The target is a bacterial protein containing a transcription elongation factor GreA/GreB C-terminal domain.

Target sequence: MGYFLEKDMAVLEARIQETIEKLRKVGTELRTAVTQSSETWHDNFGFENAQQQARLLGQRLQDLEHIRKNATIIPLPKNVITVAIGHTVTVRDLETNSIQTFQIGSHITFTKNTISYASPLGALFLGKGIGQQIKGMIGSKEREFKVIEIW

Starting binder sequence: MNSDYSEEVSFKLDDLMLEGFEILEEPDEDTEQFLDKLYDFAKSVAAGNIEKMRELLKDIIEMARELAKRGDEEFKESLRNIVDILEEIVENQ

Predicted complex (target, then binder):
Amino acid sequence: MGYFLEKDMAVLEARIQETIEKLRKVGTELRTAVTQSSETWHDNFGFENAQQQARLLGQRLQDLEHIRKNATIIPLPKNVITVAIGHTVTVRDLETNSIQTFQIGSHITFTKNTISYASPLGALFLGKGIGQQIKGMIGSKEREFKVIEIW
Amino acid sequence: MNSDYSEEVSFKLDDLMLEGFEILEEPDEDTEQFLDKLYDFAKSVAAGNIEKMRELLKDIIEMARELAKRGDEEFKESLRNIVDILEEIVENQ
């Protein structure tokens, strides 16, 4: 089961439709190649790539439809007391003293500077308040952060 | 990595491989080797082998720089997208 903000659910639906359309186009290309009996097209990278694309797109569609079936739409948070899905957080990395800003996003994220609530780092920030210190793994290093601001 | 986050990673890997197939529109030895490295990266993610992921990331970035010297702007953009996806996956491990 995965939590989705309404805007991200709309993007998921659009990605499903894009995947369906791409799969239809690749299927048409493969059928055209078969009916034309072109040995060159059948034996080259173009045909092999189209077959591999079709397999990948089919698996992607199955996975996306599974995600959609198990998705729960949640509302945007109504306050900025503790970090919730949909908030933007500003944090200080206590090892480097640098400032970072990112959104805590849905189960699947579609935009830069957004981390899934289910990621190791996203899960650590959920429920934390301003001034609270937390530990998180970034790459192979354990880092400590302090929540500076919640938007 | 829990199962909910593994679905996010799988979604990103699908984006990676689909972008990689765009690189093969004009196949040669270099672009085929590049795609092979992308497959190796995907396998390292499935195995949870963070050290191998980082090794492959470095190799792939170098290969992308060499490939970018000869491509048009669309080809270069596809290479940038691939590197962005790879870096995002490694950073979030």

Every structure and every effect on binding described here is a computed prediction, not a measurement.

## Variant 1: N92L

What happens if N92, in the binder's fourth helix, becomes leucine?

Result: Predicted binding is much weaker. N92 only grazes target I115 and P120, yet with leucine the binder has no reliable placement. Such light contacts do not explain so large a loss. The starting design remains the template on which substitutions are made.

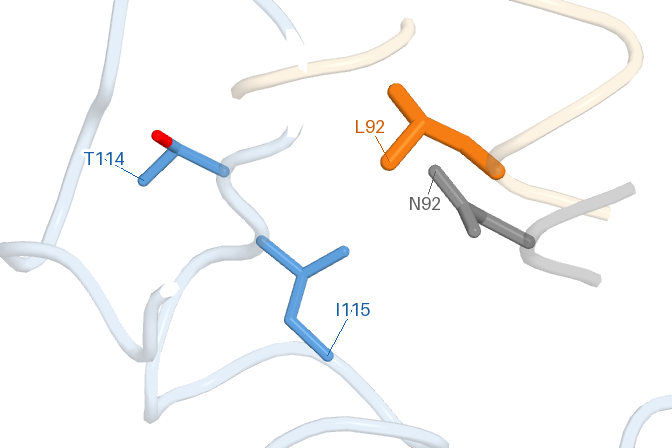
N92L near target T114 and I115, with the old side chain gray, the new one orange and target residues blue. Throughout, dashed lines are the polar contacts of just the one model drawn; only those that persist from model to model count as bonds in the text.

## Variant 2: D4E and L24V

In the binder's first helix, what comes of lengthening an acid with D4E and shortening a hydrophobic side chain with L24V?

Result: The pair is predicted to strengthen binding. E4 keeps D4's backbone hydrogen bond to target H107, adds packing against H107 and Y117, and hydrogen-bonds to Y117, plausibly thanks to its longer reach. V24 rests on target F45, whereas L24 only brushed N49. Either substitution could be responsible, and both enter the template.

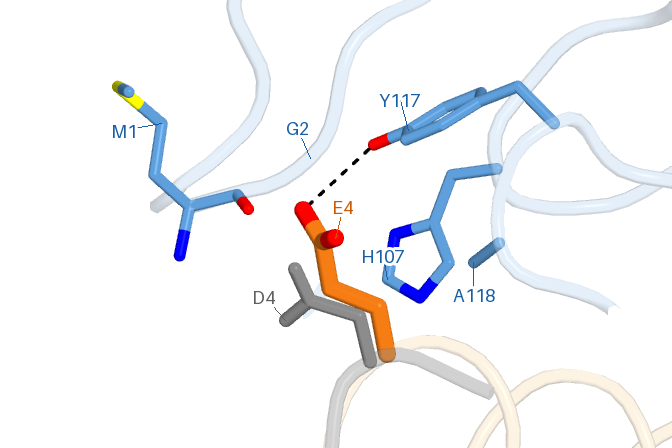
D4E beside target H107, Y117 and A118.

## Variant 3: K12F

How does the first helix respond to an aromatic ring in place of lysine?

Result: K12F is predicted to weaken binding greatly. K12 hydrogen-bonds to both the backbone and side chain of target T109. Phenylalanine's ring can make neither bond, which may be why no dependable complex emerges.

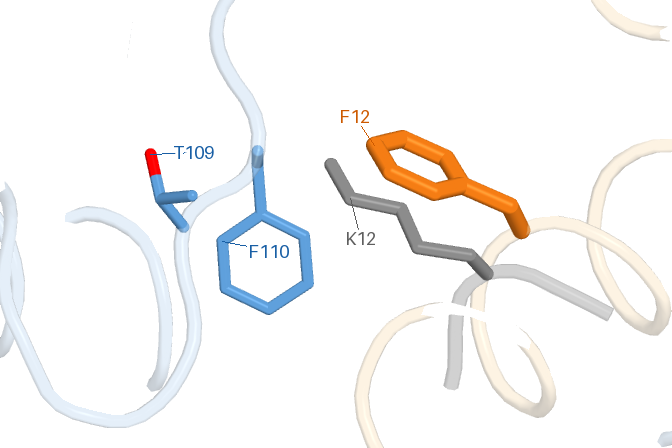
K12F beside target T109 and F110.

## Variant 4: Y5M and E88Y

What if the first helix gives up a tyrosine through Y5M while the fourth gains one through E88Y?

Result: Predicted binding is weaker. Y5 lies against target A118, S119 and P120, while M5 finds no lasting contact, and neighboring E4 loses its hydrogen bonds to target H107 and Y117. Y88 does hydrogen-bond to target T109, where E88 merely skimmed T111, and binder E22 gains a salt bridge to target K22. These gains apparently fail to cover the losses, and the template stands.

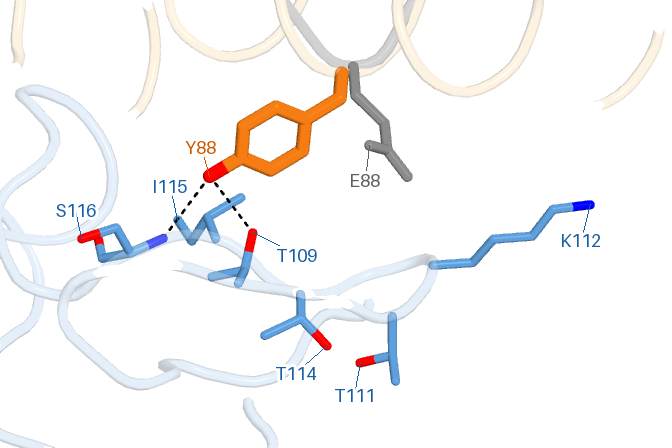
E88Y near target T109, T111 and K112.

## Variant 5: F21R and E22P

What follows from placing arginine and proline side by side late in the first helix?

Result: With both, predicted binding is far weaker, and the binder's position becomes uncertain. F21 had packed against target N49, Q52 and Q53, while E22 had no regular partner. Arginine replaces a flat nonpolar surface with a flexible charge, and proline can disrupt a helix, so either could do the damage.

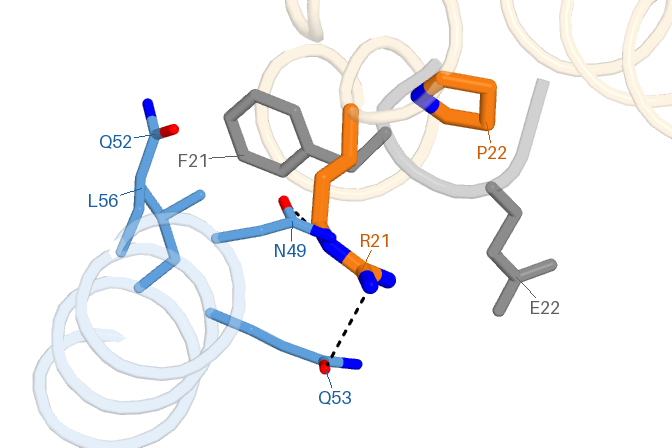
F21R and E22P near target N49, Q52, Q53 and L56.

## Variant 6: E8R and M17R

How does the binder fare with two new arginines along its first helix?

Result: These substitutions are predicted to weaken binding sharply, leaving no trustworthy arrangement of the two chains. E8 had hydrogen-bonded to target T109 and packed against I108 and S116, while M17 lay on target L56. Arginine cannot accept hydrogen bonds as glutamate does, and it puts a charge beside that leucine. The two effects cannot be separated here.

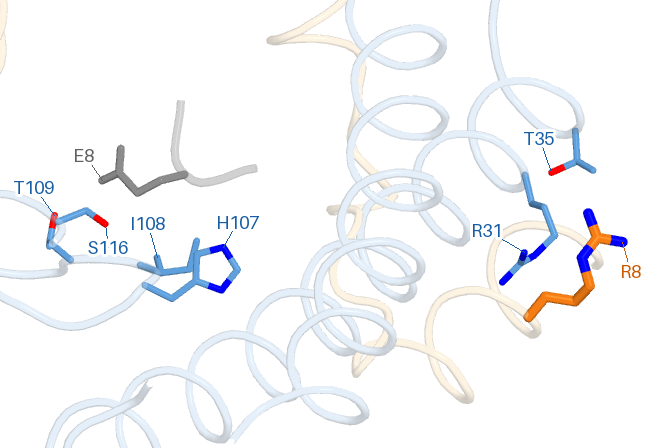
E8R laid onto the template's pose, near target I108, T109 and S116.

## Variant 7: D14S

What does a small, neutral serine do in place of an aspartate midway along the first helix?

Result: Predicted binding is stronger. D14 touches target L56 but sits close to target D63, another negative charge. S14 instead packs against target R60 and hydrogen-bonds to it. The likely benefit is relief from repulsion together with a new polar contact. D14S joins the template.

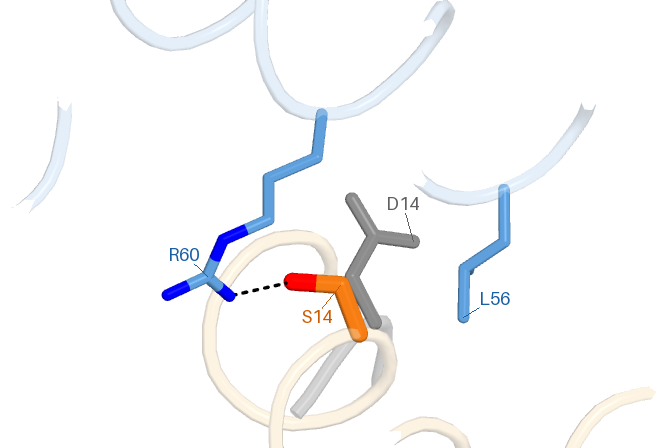
D14S beside target L56 and R60.

## Variant 8: E4G and F11M

What happens when the first helix loses one side chain to glycine and trades a ring for methionine?

Result: The combination is predicted to weaken binding. G4 keeps none of E4's contacts with target H107 and Y117. F11 had nestled among target R60, L64, I108 and F110, whereas M11 reaches only D63 and L64. Binder Y5, E7 and E8 also lose some packing, suggesting that this whole stretch loosens. Neither substitution is kept.

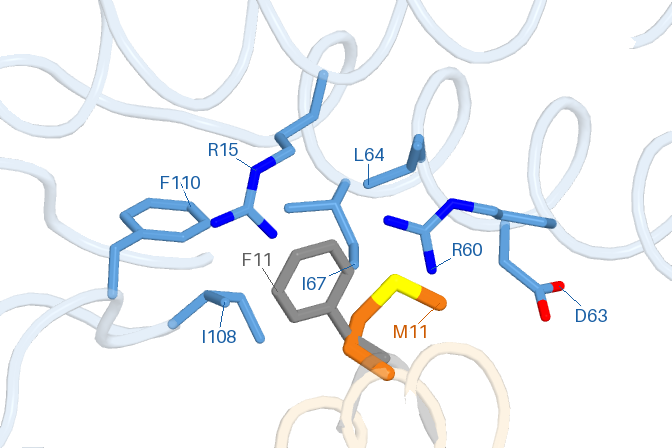
F11M among target R60, D63, L64, I108 and F110.

## Variant 9: N2Q

Does one extra methylene group matter in the loop at the binder's N-terminus?

Result: Predicted binding is weaker with glutamine. N2 hydrogen-bonds to the backbone of target A118, but Q2 holds no steady contact. Binder E4 also loses its hydrogen bonds to target H107 and Y117. The shorter amide seems to have the reach needed to hold this end in place.

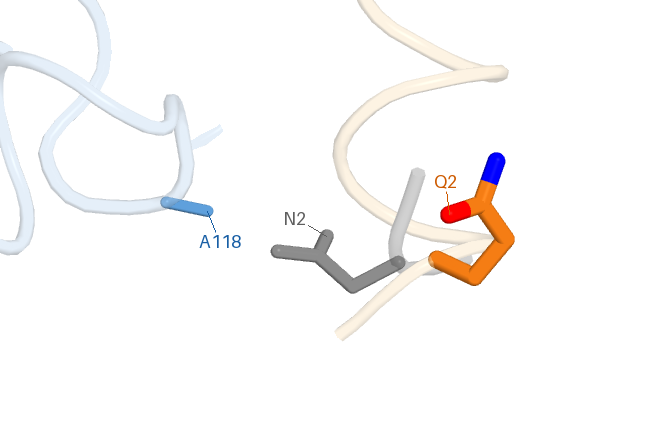
N2Q beside target A118.

## Variant 10: Y5V and P27F

What is the effect of valine at position 5 of the first helix, with phenylalanine in the loop after that helix?

Result: Together they are predicted to weaken binding substantially. Y5's packing on target A118, S119 and P120 disappears, as does P27's on target F45, and neither replacement finds a stable partner. Binder N2 and E4 also lose their hold on target A118 and H107, respectively. As with methionine, losing the ring at position 5 may unsettle the N-terminus, though P27F could contribute.

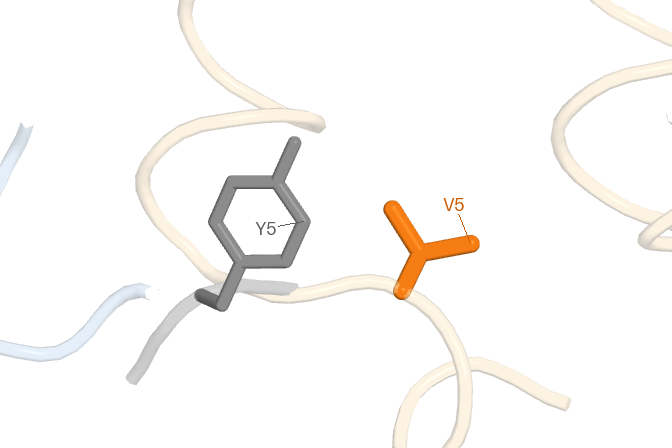
Y5V with the old binder laid onto the new pose, where no target residue is close enough to be drawn.

## Variant 11: E7A and F11Q

One turn apart on the first helix, an acid becomes alanine and a ring becomes a polar amide. What follows?

Result: Predicted binding is much weaker, with no convincing docked structure. E7 had packed against target I67 and H107 and hydrogen-bonded to H107, a bond alanine's side chain cannot make. Glutamine is probably a poor match for F11's hydrophobic partners, target L64, I108 and F110. Either loss may account for the outcome.

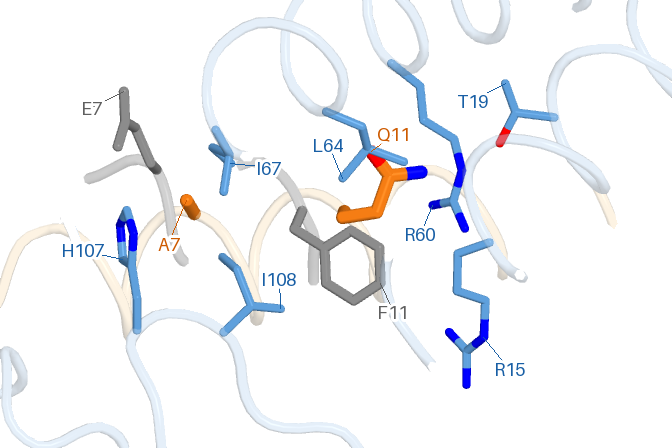
F11Q and E7A laid onto the template's pose, near target L64, I67, H107 and I108.

## Variant 12: E8K

What does reversing the charge at binder position 8 do on its own?

Result: This single substitution is predicted to weaken binding severely. E8 hydrogen-bonds to the backbone and side chain of target T109, and with lysine the binder has no clear docking position. Lysine, like the arginine in variant 6, donates hydrogen bonds, so this site appears to need an acceptor.

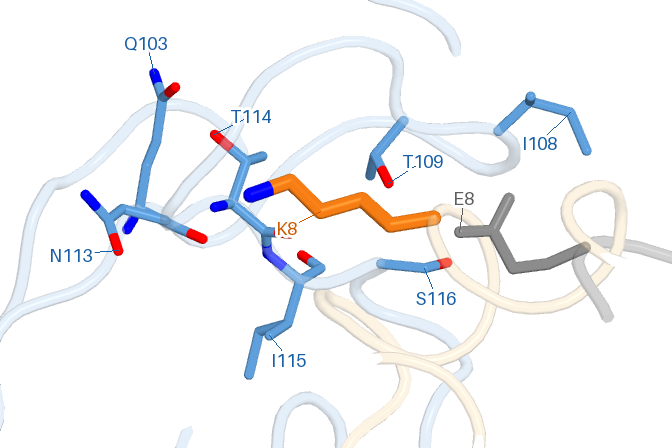
E8K laid onto the template's pose, near target I108, T109 and S116.

## Variant 13: E7S and Y39E

What if E7 in the first helix becomes serine while Y39 in the second becomes glutamate?

Result: Predicted binding is far weaker, and no placement is credible. Serine may be too short to reproduce E7's contacts with target I67 and H107. Y39E removes a ring whose hydroxyl hydrogen-bonds to target Q52 and adds a charge, so the cause remains ambiguous.

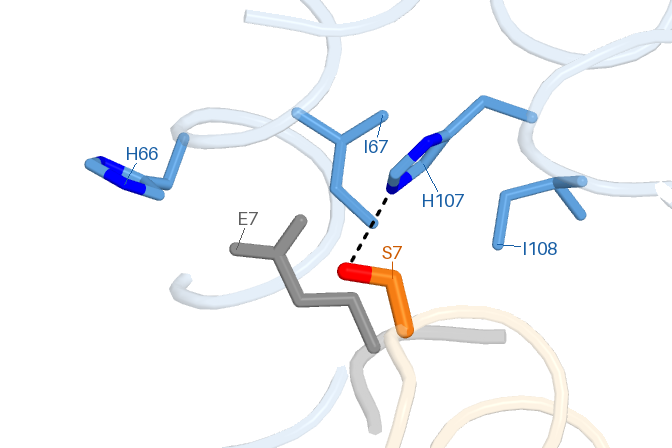
E7S near target I67 and H107.

## Variant 14: Y39F and A46K

In the binder's second helix, how do removing a hydroxyl with Y39F and adding a charge with A46K play out?

Result: The two are predicted to strengthen binding. F39 gives up the hydrogen bond to target Q52 and now scarcely meets it, while neither A46 nor K46 consistently touches the target. The contacts do not explain the gain, but they suggest that this hydrogen bond is dispensable. Both substitutions are carried into the template.

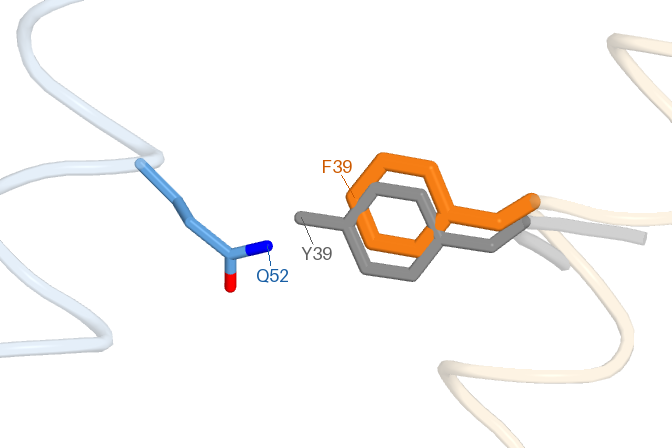
Y39F beside target Q52.

## Variant 15: E7L and P27F

What happens with a hydrophobic leucine at binder position 7, alongside phenylalanine at loop position 27?

Result: Predicted binding is again much weaker, without a reliable model of the complex. Leucine might pack against target I67, but it cannot replace E7's hydrogen bond to H107. P27 has no persistent target contact in this template, though replacing it could alter the loop's shape, so E7L cannot take all the blame.

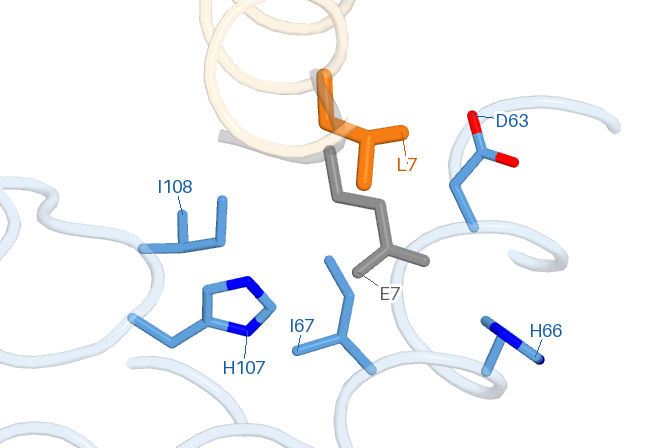
E7L near target H66, I67 and H107.

## Variant 16: F21L and E91A

How does the binder respond to smaller side chains at position 21 in the first helix and position 91 in the fourth?

Result: Predicted binding is essentially unchanged. L21 keeps F21's packing on target Q52 and Q53, and trades L56 for packing and a backbone hydrogen bond with N49. Binder L18 shifts from target R60 to Q53, and binder V24 and L35 pick up target F45. Position 91 makes no regular contact either way. A ring seems optional at position 21, but the template stays as it is.

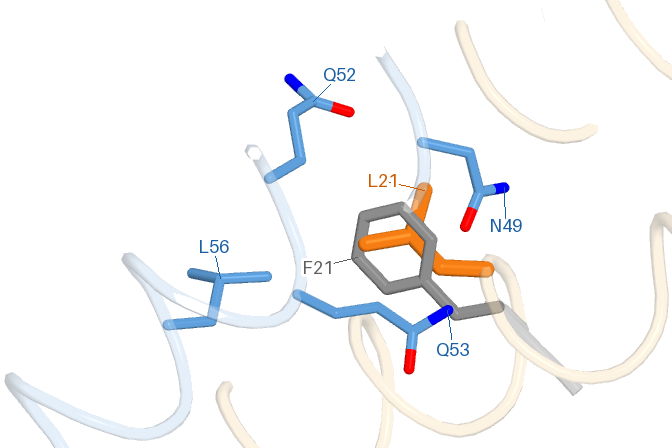
F21L beside target N49, Q52, Q53 and L56.

## Variant 17: F11L and P27F

What comes of the same phenylalanine-to-leucine swap at binder position 11, paired with P27F in the loop?

Result: This pairing is predicted to weaken binding markedly. L11 retains target L64 and I108 and adds I67, but loses R60 and F110. Binder K12 loses both hydrogen bonds to target T109, and E8 its packing on target S116. F27 now touches target G46 and N49, and E4 gains target A118. Leucine may underfill the site, although P27F, never tested alone, clouds that reading.

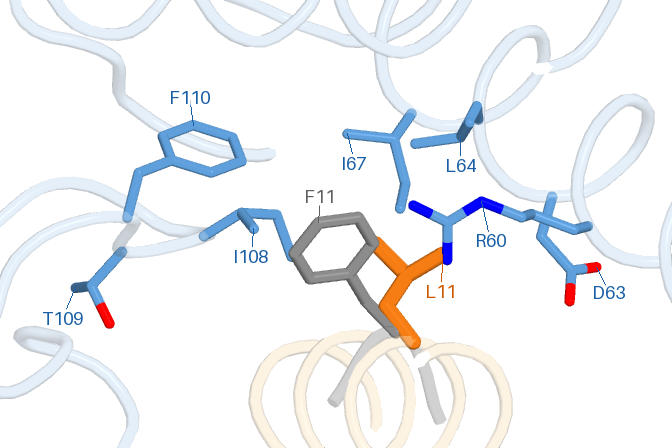
F11L among target R60, L64, I67, I108 and F110.

## What the target wants

The best design is variant 14, which carries D4E, D14S, L24V, Y39F and A46K. Its predicted binding is much stronger than the starting design's, and its interface is modelled with confidence.

Final binder sequence: MNSEYSEEVSFKLSDLMLEGFEIVEEPDEDTEQFLDKLFDFAKSVKAGNIEKMRELLKDIIEMARELAKRGDEEFKESLRNIVDILEEIVENQ

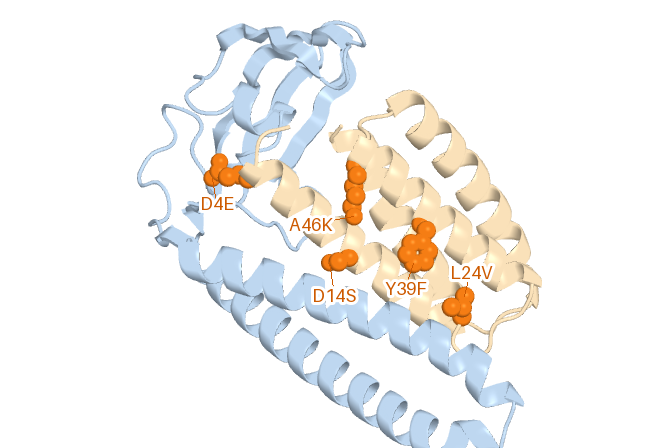
The final complex, with the target pale blue, the binder pale orange and side chains that differ from the start shown as orange spheres.

The predictions favor an interface carried by the binder's first helix and the loop just before it. Single substitutions give the clearest guidance: a short amide at position 2 for target A118, an acceptor at 8 and a donor at 12 for target T109, and a small, neutral, polar residue at 14 for target R60.

Paired substitutions suggest, less firmly, glutamates at 4 and 7 around target H107, tyrosine at 5 against target A118 to P120, and phenylalanine at 11 among target L64, I108 and F110. Position 21 accepts phenylalanine or leucine. Binder M17 and L18 cover target L56, and D15 and D84 form salt bridges with target R60 and K112, though none of these four is tested alone.

The predictions argue against a positive charge at binder position 8, phenylalanine at 12, an acid near target D63, glutamine at 2 and leucine at 92. Proline at 22 and phenylalanine at 27 also deserve caution, since they appear only in paired variants with much weaker predicted binding.